Antibody variants against a four helix bundle protein

The target is a four helix bundle protein: MNHADIEGMTNSRMTNDECQSAESPVYDLEERTAAFAETVIDFVLEIDRGPVTSPLISQLVRSATSVGANYCEADDAESKKDFRHKIGLCRKEARETKYWFRMVVRAMPETKKAARSLWKEANELHLIFSKIRCSCDKA

The starting antibody Fv, numbered sequentially along each chain: VH: QVQLVQSGAEVKKPGSSVKVSCKASGYTDTFYPLSWVRQAPGQGLEWIGGISLLLGATNYNAKFQGRVTITVDKSTTTAYMELSSLRSEDTAVYFCARSIMFGFPGGMDVWGQGTTVTVSS VL: DIQMTQSPSSLSASVGDRVTITCKASQSIAWRLAWYQQKPGKAPKFLIYAADDLDSGVPDRFSGSGSGTDFTLTISSLQPEDFATYFCQQYKRLPLTFGQGTKLEIK

Computed backbone of the complex, before any changes:
Amino acid sequence: MNHADIEGMTNSRMTNDECQSAESPVYDLEERTAAFAETVIDFVLEIDRGPVTSPLISQLVRSATSVGANYCEADDAESKKDFRHKIGLCRKEARETKYWFRMVVRAMPETKKAARSLWKEANELHLIFSKIRCSCDKA
Amino acid sequence: QVQLVQSGAEVKKPGSSVKVSCKASGYTDTFYPLSWVRQAPGQGLEWIGGISLLLGATNYNAKFQGRVTITVDKSTTTAYMELSSLRSEDTAVYFCARSIMFGFPGGMDVWGQGTTVTVSS
Amino acid sequence: DIQMTQSPSSLSASVGDRVTITCKASQSIAWRLAWYQQKPGKAPKFLIYAADDLDSGVPDRFSGSGSGTDFTLTISSLQPEDFATYFCQQYKRLPLTFGQGTKLEIK
């Protein structure tokens, strides 16, 4: 393991048990990605701005909000090929959001607890979009 | 390959409940959504609802909201659909089907054999 | 809810004929349409997804076309095993909805 407590915690936080028998009132990936972005915005509004944190916060917010923005485009796609491409962008931004959380925690260790739950959601979104993209090639 | 095997036929009285099972036989990935579809005698196909463990979500056709519950027992790879307050109009063949995933349940590429539910007084 | 309307409701054709079945959605579903074949007493069989992609193992005499609201299933040379009821289904929005079916009878 390459040293990050978050990476180790990430492996132990795989979602198998949390999703196995879950029943949810909402099957709405558009709403789920929007709620994720809103929570990330709330998270970063609590962070003091400075020469190190301002660039990291900017990147975190961009990637986190882009997940849902690209999903909206995927839902409106006019072809399966365009849909697959937009889902690929959702996956990419979810993965990138995990990276920026690691950077924010390095710069602001006091954010670790709050960042961990959001990192877990980003990781789940990354998994979801990875699976959706694979499903586009049904063979 | 993947097969979906459903429980046997049921005869029920109005006002009672029925619970139909759908077990995946062979190897299947549980992240594919599972849908329930019914077909009344001589009629078309009607989507009842679906469940996706990957998304942590269950969705129901509003027509059945409040009367239907869809669950999955992951340890046995078995899905269940329970329909309550049965009426004669609920007489149908009930199918489970695995969906292609395109952000929500898509086309249904694997179907169970169907379970006939007869509601008669 | 998106309504799916098939035409015709039934038709008769001979082995070797080219058969066309249409499906119209009440609003755009873009590319998110599936076709199924169902024989009496059997579950539906998946034929086509994404309007024009054949499922594995489906004979190439079957083809799909269309986008938006108007879709077509074509059987280029009808075989005896093709008489069945055919359904279209949209998966753009919940609830998932099916066409009323087209019964294809062999003369």

All structures and binding effects here are computed rather than measured, so they may be mistaken.

1. Problem: VH M101 rests against target I132, and VL R32 forms a salt bridge with target D75. What does VH M101L + VL R32W do? Solution: This mutant is predicted to weaken binding greatly, so the start remains the working design. Its placement on the target is too uncertain to assign contacts. Losing the charge pair is a plausible cause, but either change could be responsible.

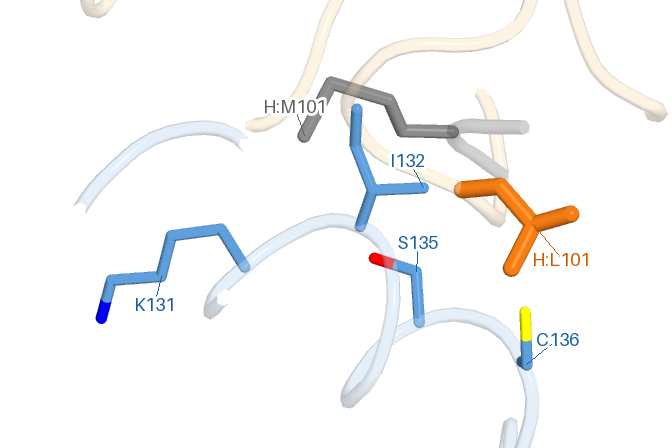
VH M101L overlaid on the earlier pose, with the old side chain gray, the new one orange, and target K131, I132, S135 and C136 blue. Dashes in these pictures mark polar contacts in a single prediction; the text counts only contacts that most of the models share.

2. Problem: VH D109 has no consistent contact with the target. Does VH D109Y matter? Solution: The change is predicted to be deleterious. Tyrosine finds no lasting partner either, so the contacts do not explain the result.

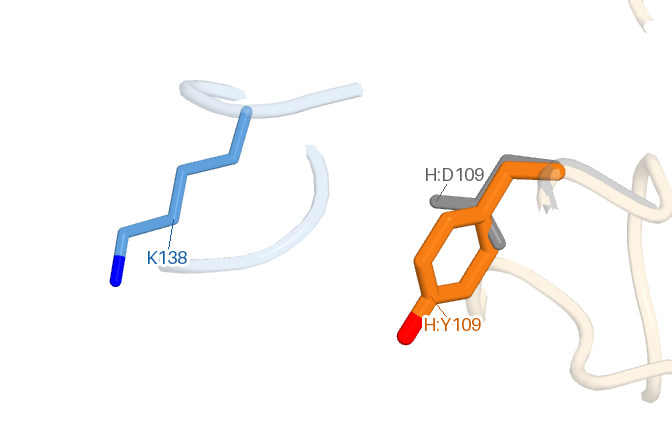
VH D109Y, shown with target K138.

3. Problem: VL R32 pairs with target D75, while VL D55 has no regular partner. How does VL R32F + VL D55Q fare? Solution: It is predicted to weaken binding. The phenylalanine meets target F83, and the glutamine stays unengaged. VL K92 now forms a salt bridge with target D75, while VL W31 loses its hydrogen bond to the target A77 backbone. Both aromatic replacements suggest that arginine suits this acidic patch better, though neither is tested alone.

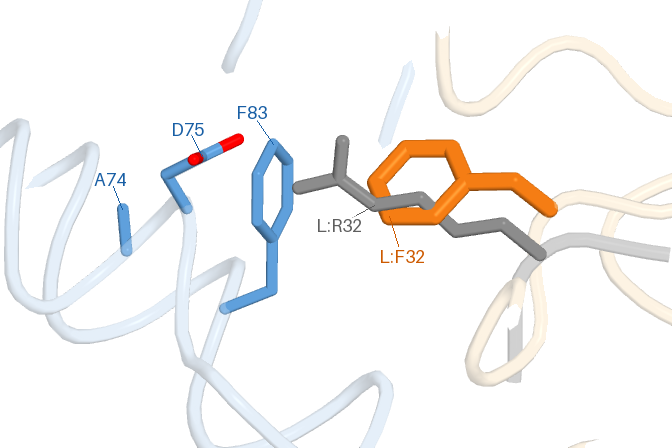
VL R32F with target A74, D75 and F83.

4. Problem: VH D29 grazes target K131, and VH L54 lies against target L127, I128 and K131. What follows from VH D29S + VH L54D? Solution: Binding is predicted to weaken. The serine makes no persistent contact, and the new aspartate forms a salt bridge with target K131. That bridge probably cannot repay the lost hydrophobic packing against the helix.

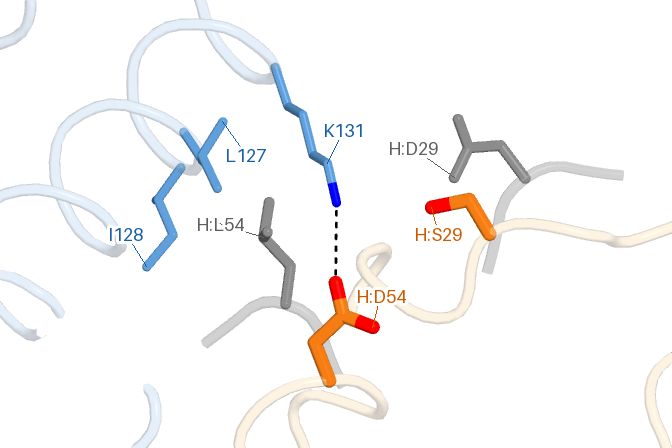
VH D29S + VH L54D with target L127, I128 and K131.

5. Problem: VL D53 forms a salt bridge with target K80. What is the effect of VL D53S? Solution: Serine is predicted to be deleterious. The mutant cannot be placed reliably, but this lone change removes the charge facing the lysine, which is the likely cost.

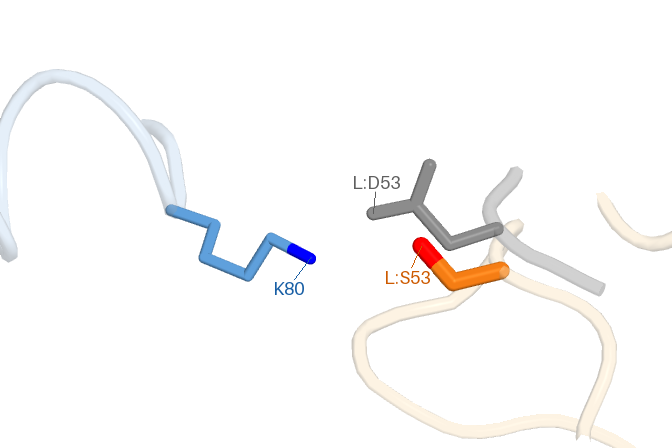
VL D53S with target K80.

6. Problem: VH F31 leans on target K131, and VH F104 on target Y27. What happens with VH F31D + VH F104L? Solution: The pair is predicted to strengthen binding and enters the working design. The aspartate only brushes target K131, while the leucine settles against target I132. VH M101 moves from target I132 to F83, VH F102 gains a backbone hydrogen bond to target S135, and VH L54 loses some packing. A better-seated CDR-H3 may explain the gain, although neither change can be credited separately.

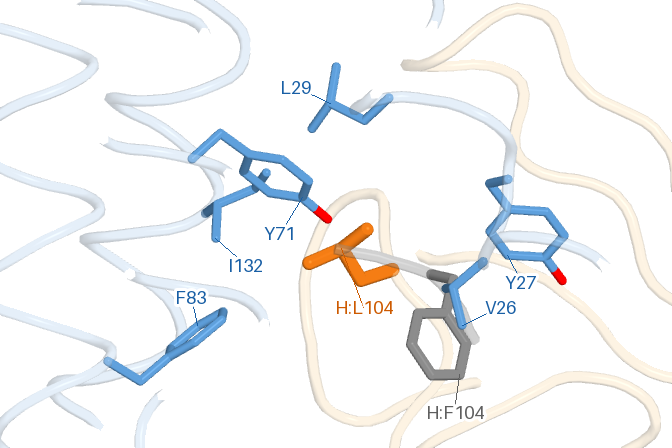
VH F104L with target Y27, F83 and I132, the old binder overlaid on the new pose.

7. Problem: VH F102 contacts target K131 and I132, and its backbone hydrogen-bonds to target S135. How does VH F102L compare? Solution: Leucine is predicted to be beneficial and is carried forward. It keeps the target K131 contact and S135 bond but leaves I132, while VH L54 regains target K131. The aromatic ring seems unnecessary, and a smaller side chain may fit more easily.

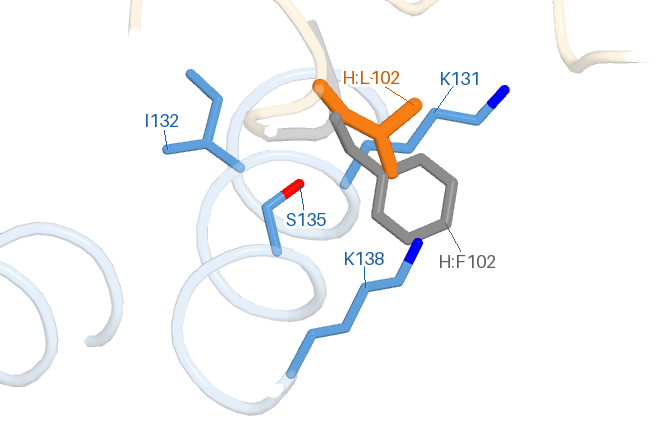
VH F102L with target K131, I132, S135 and K138.

8. Problem: VH Y32 hydrogen-bonds to target K138. What does VH Y32L do? Solution: It is predicted to weaken binding sharply. Leucine has no stable contact, the antibody moves, and VH L104 loses target I132. The reach and hydroxyl of tyrosine probably help hold the antibody in position.

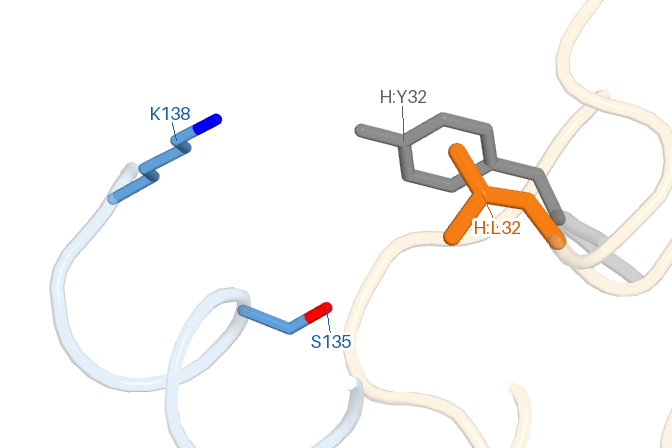
VH Y32L with target S135 and K138.

9. Problem: VH L55 touches target Y27, L29 and I128, with a backbone hydrogen bond to target R32, while VH T58 is unengaged. What comes of VH L55I + VH T58I? Solution: Predicted to strengthen binding, this mutant becomes the working design. VH I55 retains all those contacts except target Y27, and VH I58 skims target V26. The branching of isoleucine may suit the patch around target L29 and I128, but the contacts do not reveal which change helps.

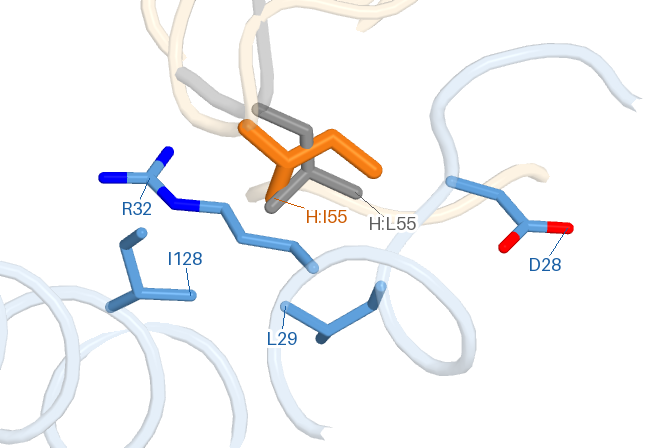
VH L55I with target L29, R32 and I128, the old binder overlaid on the new pose.

10. Problem: VH L53 lacks a regular partner, while VL W31 lies across target S79, K80 and F83 and hydrogen-bonds to the S79 backbone. How does VH L53H + VL W31Q fare? Solution: The combination is predicted to be strongly deleterious. In an altered pose, the histidine stays unengaged, the glutamine touches target K80 and bonds to its backbone, and VL D52 forms a salt bridge with that lysine. These polar contacts apparently cannot replace the broad tryptophan ring, though the histidine may also contribute.

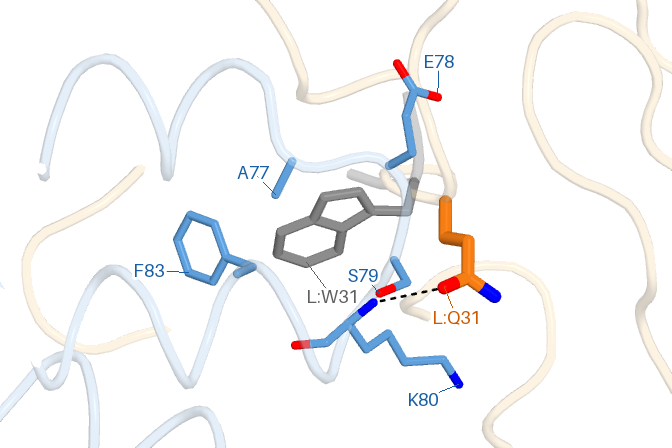
VL W31Q with target S79, K80 and F83.

11. Problem: VH I55 contacts target L29, I128 and R32, and VH L104 sits against target I132. What about VH I55R + VH L104Y? Solution: Binding is predicted to weaken greatly. The antibody repositions, and the arginine pairs with target E121 but approaches the like-charged target R32. The tyrosine meets target F83 instead of I132, and VH L102 loses its bond to target S135. Repulsion and added bulk at hydrophobic sites are both plausible causes.

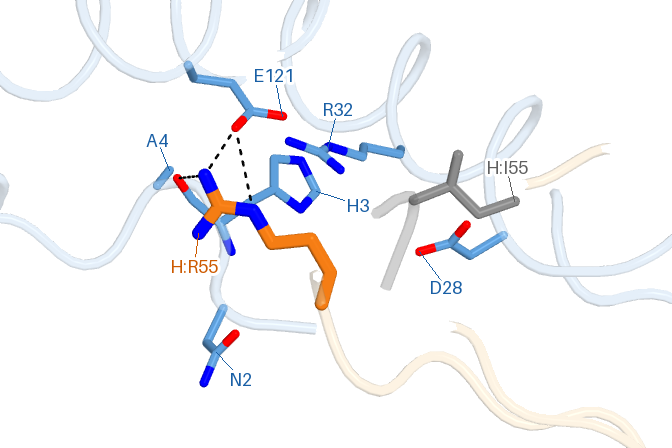
VH I55R with target D28, R32 and E121, the old binder overlaid on the new pose.

12. Problem: VH I55 touches target L29 and I128 and bonds to target R32, while VL R93 forms salt bridges with target D75 and D76. What does VH I55L + VL R93L do? Solution: This mutant is predicted to be deleterious. VH L55 regains target Y27 but loses the backbone bond, and VL L93 only grazes target V26. Removing a positive charge from the acidic patch probably hurts, as may undoing the isoleucine.

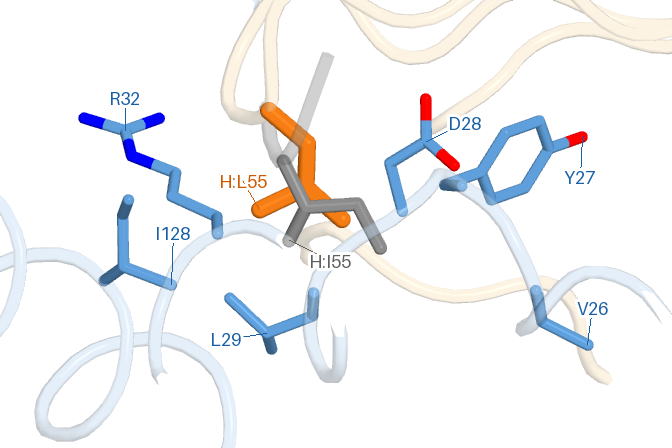
VH I55L with target Y27, L29, R32 and I128.

13. Problem: VH L102 rests on target K131 and makes a backbone hydrogen bond to target S135. How does VH L102P compare? Solution: Proline is predicted to be roughly neutral, and the working design keeps leucine. Proline has no backbone NH to donate, and the bond disappears, but packing against target K131 and S135 may compensate.

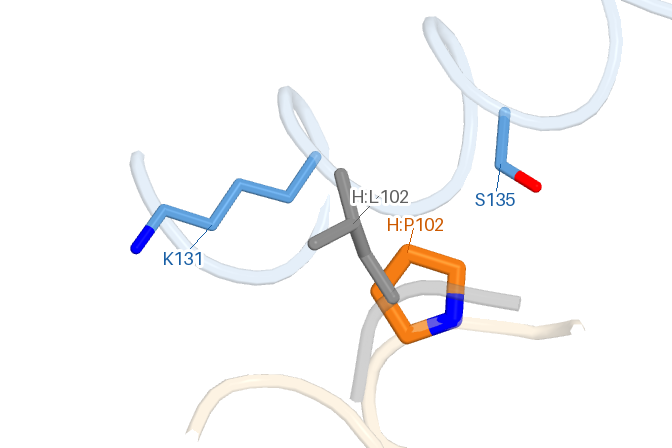
VH L102P with target K131 and S135.

14. Problem: VH I51 makes no lasting contact, while VH I55 meets target L29, I128 and R32. What follows from VH I51V + VH I55T? Solution: The changes are predicted to weaken binding severely. The antibody sits differently, with the valine unengaged. Threonine keeps target L29 and the bond to target R32 but loses I128, suggesting that it is too small and polar for this patch. An indirect effect of the valine remains possible.

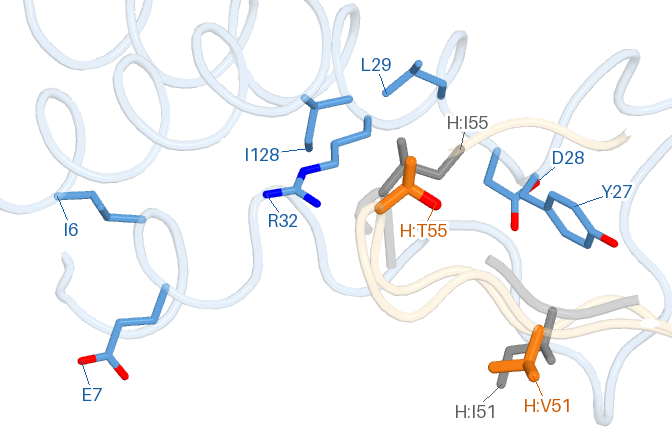
VH I51V + VH I55T with target L29, R32 and I128.

15. Problem: VH I55 engages target L29, I128 and R32, and VH L102 engages target K131 and S135. What happens with VH I55L + VH L102T? Solution: Together they are predicted to be highly deleterious. VH L55 keeps the same partners, but the threonine loses its own and only brushes target F83 and I132. The antibody moves and picks up other contacts, including a salt bridge from VH D109 to target K138. Since leucine and proline both serve at VH 102, a nonpolar side chain is probably preferred there, although threonine is not tested alone.

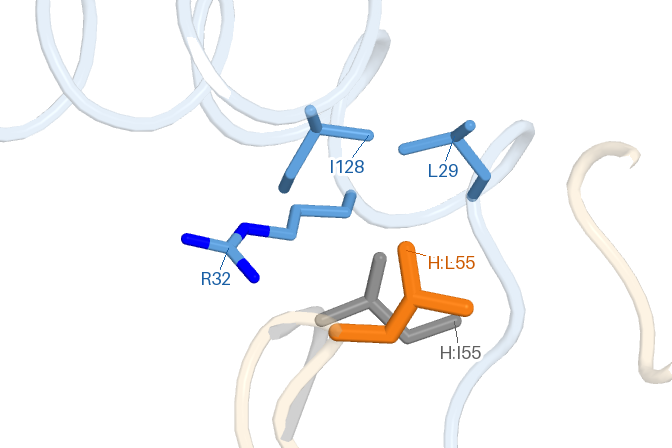
VH I55L with target L29, R32 and I128, the old binder overlaid on the new pose.

16. Problem: VH I51 has no consistent partner, and VH G56 lightly touches target R32. What does VH I51N + VH G56N do? Solution: This mutant is predicted to strengthen binding and becomes the working design. In an adjusted pose, VH N56 hydrogen-bonds to the target S24 backbone and pairs backbone to backbone with target V26, which VH A57 also contacts. VH N51 remains unengaged. Securing this target loop is a likely reason, though the changes are not separated.

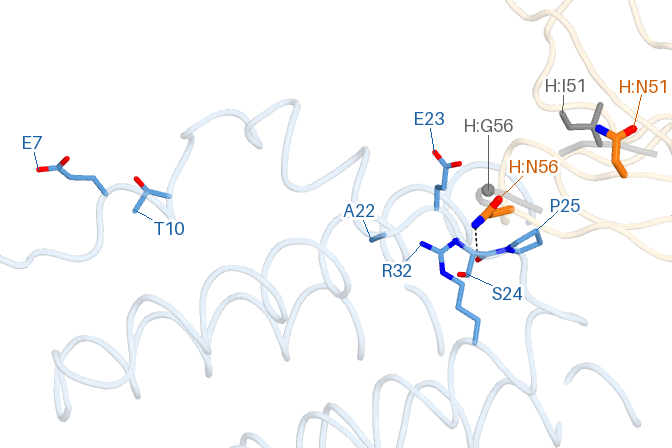
VH I51N + VH G56N with target S24, P25 and R32.

Mutant 16 is the best design overall and is predicted to bind far more strongly than the start. It carries F31D + I51N + L55I + G56N + T58I + F102L + F104L, all in VH.

Its sequence: VH: QVQLVQSGAEVKKPGSSVKVSCKASGYTDTDYPLSWVRQAPGQGLEWIGGNSLLINAINYNAKFQGRVTITVDKSTTTAYMELSSLRSEDTAVYFCARSIMLGLPGGMDVWGQGTTVTVSS VL: DIQMTQSPSSLSASVGDRVTITCKASQSIAWRLAWYQQKPGKAPKFLIYAADDLDSGVPDRFSGSGSGTDFTLTISSLQPEDFATYFCQQYKRLPLTFGQGTKLEIK

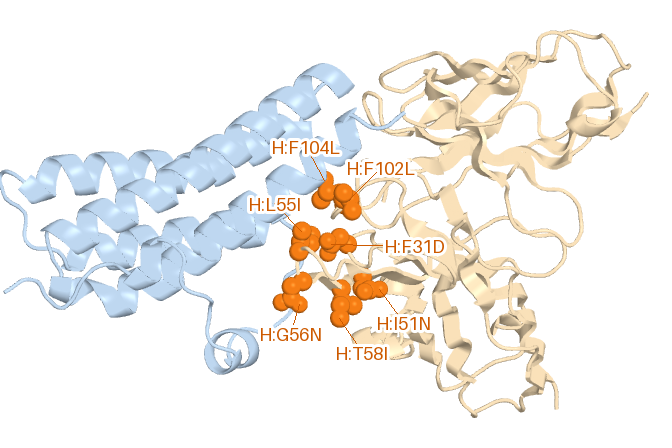
The final complex, with the target pale blue, the binder pale orange and side chains that differ from the start as orange spheres.

Along the target's helices, the predictions favor medium-sized nonpolar side chains: VH L54 and I55 at target I128, VH M101 at target F83, VH L102 at target K131 and S135, and VH L104 at target I132. They also favor a broad aromatic ring, VL W31, across target E78 to K80 and F83.

Around that packing, they favor matched polar partners: VH Y32 for target K138, acidic VL D53 for target K80, basic VL R32 and perhaps R93 near target D75, and VH N56 for the target backbone at S24 and V26. VH D31 also pairs with target K131 in the final model.

The predictions argue against small polar or charged residues at VH 54 and 55, aromatic bulk at VH 102 and 104, and removing the VL salt bridges or the rings of VH Y32 and VL W31. Many of these preferences rest on paired changes, so those at VH 32, VH 102 and VL 53 have the most direct support.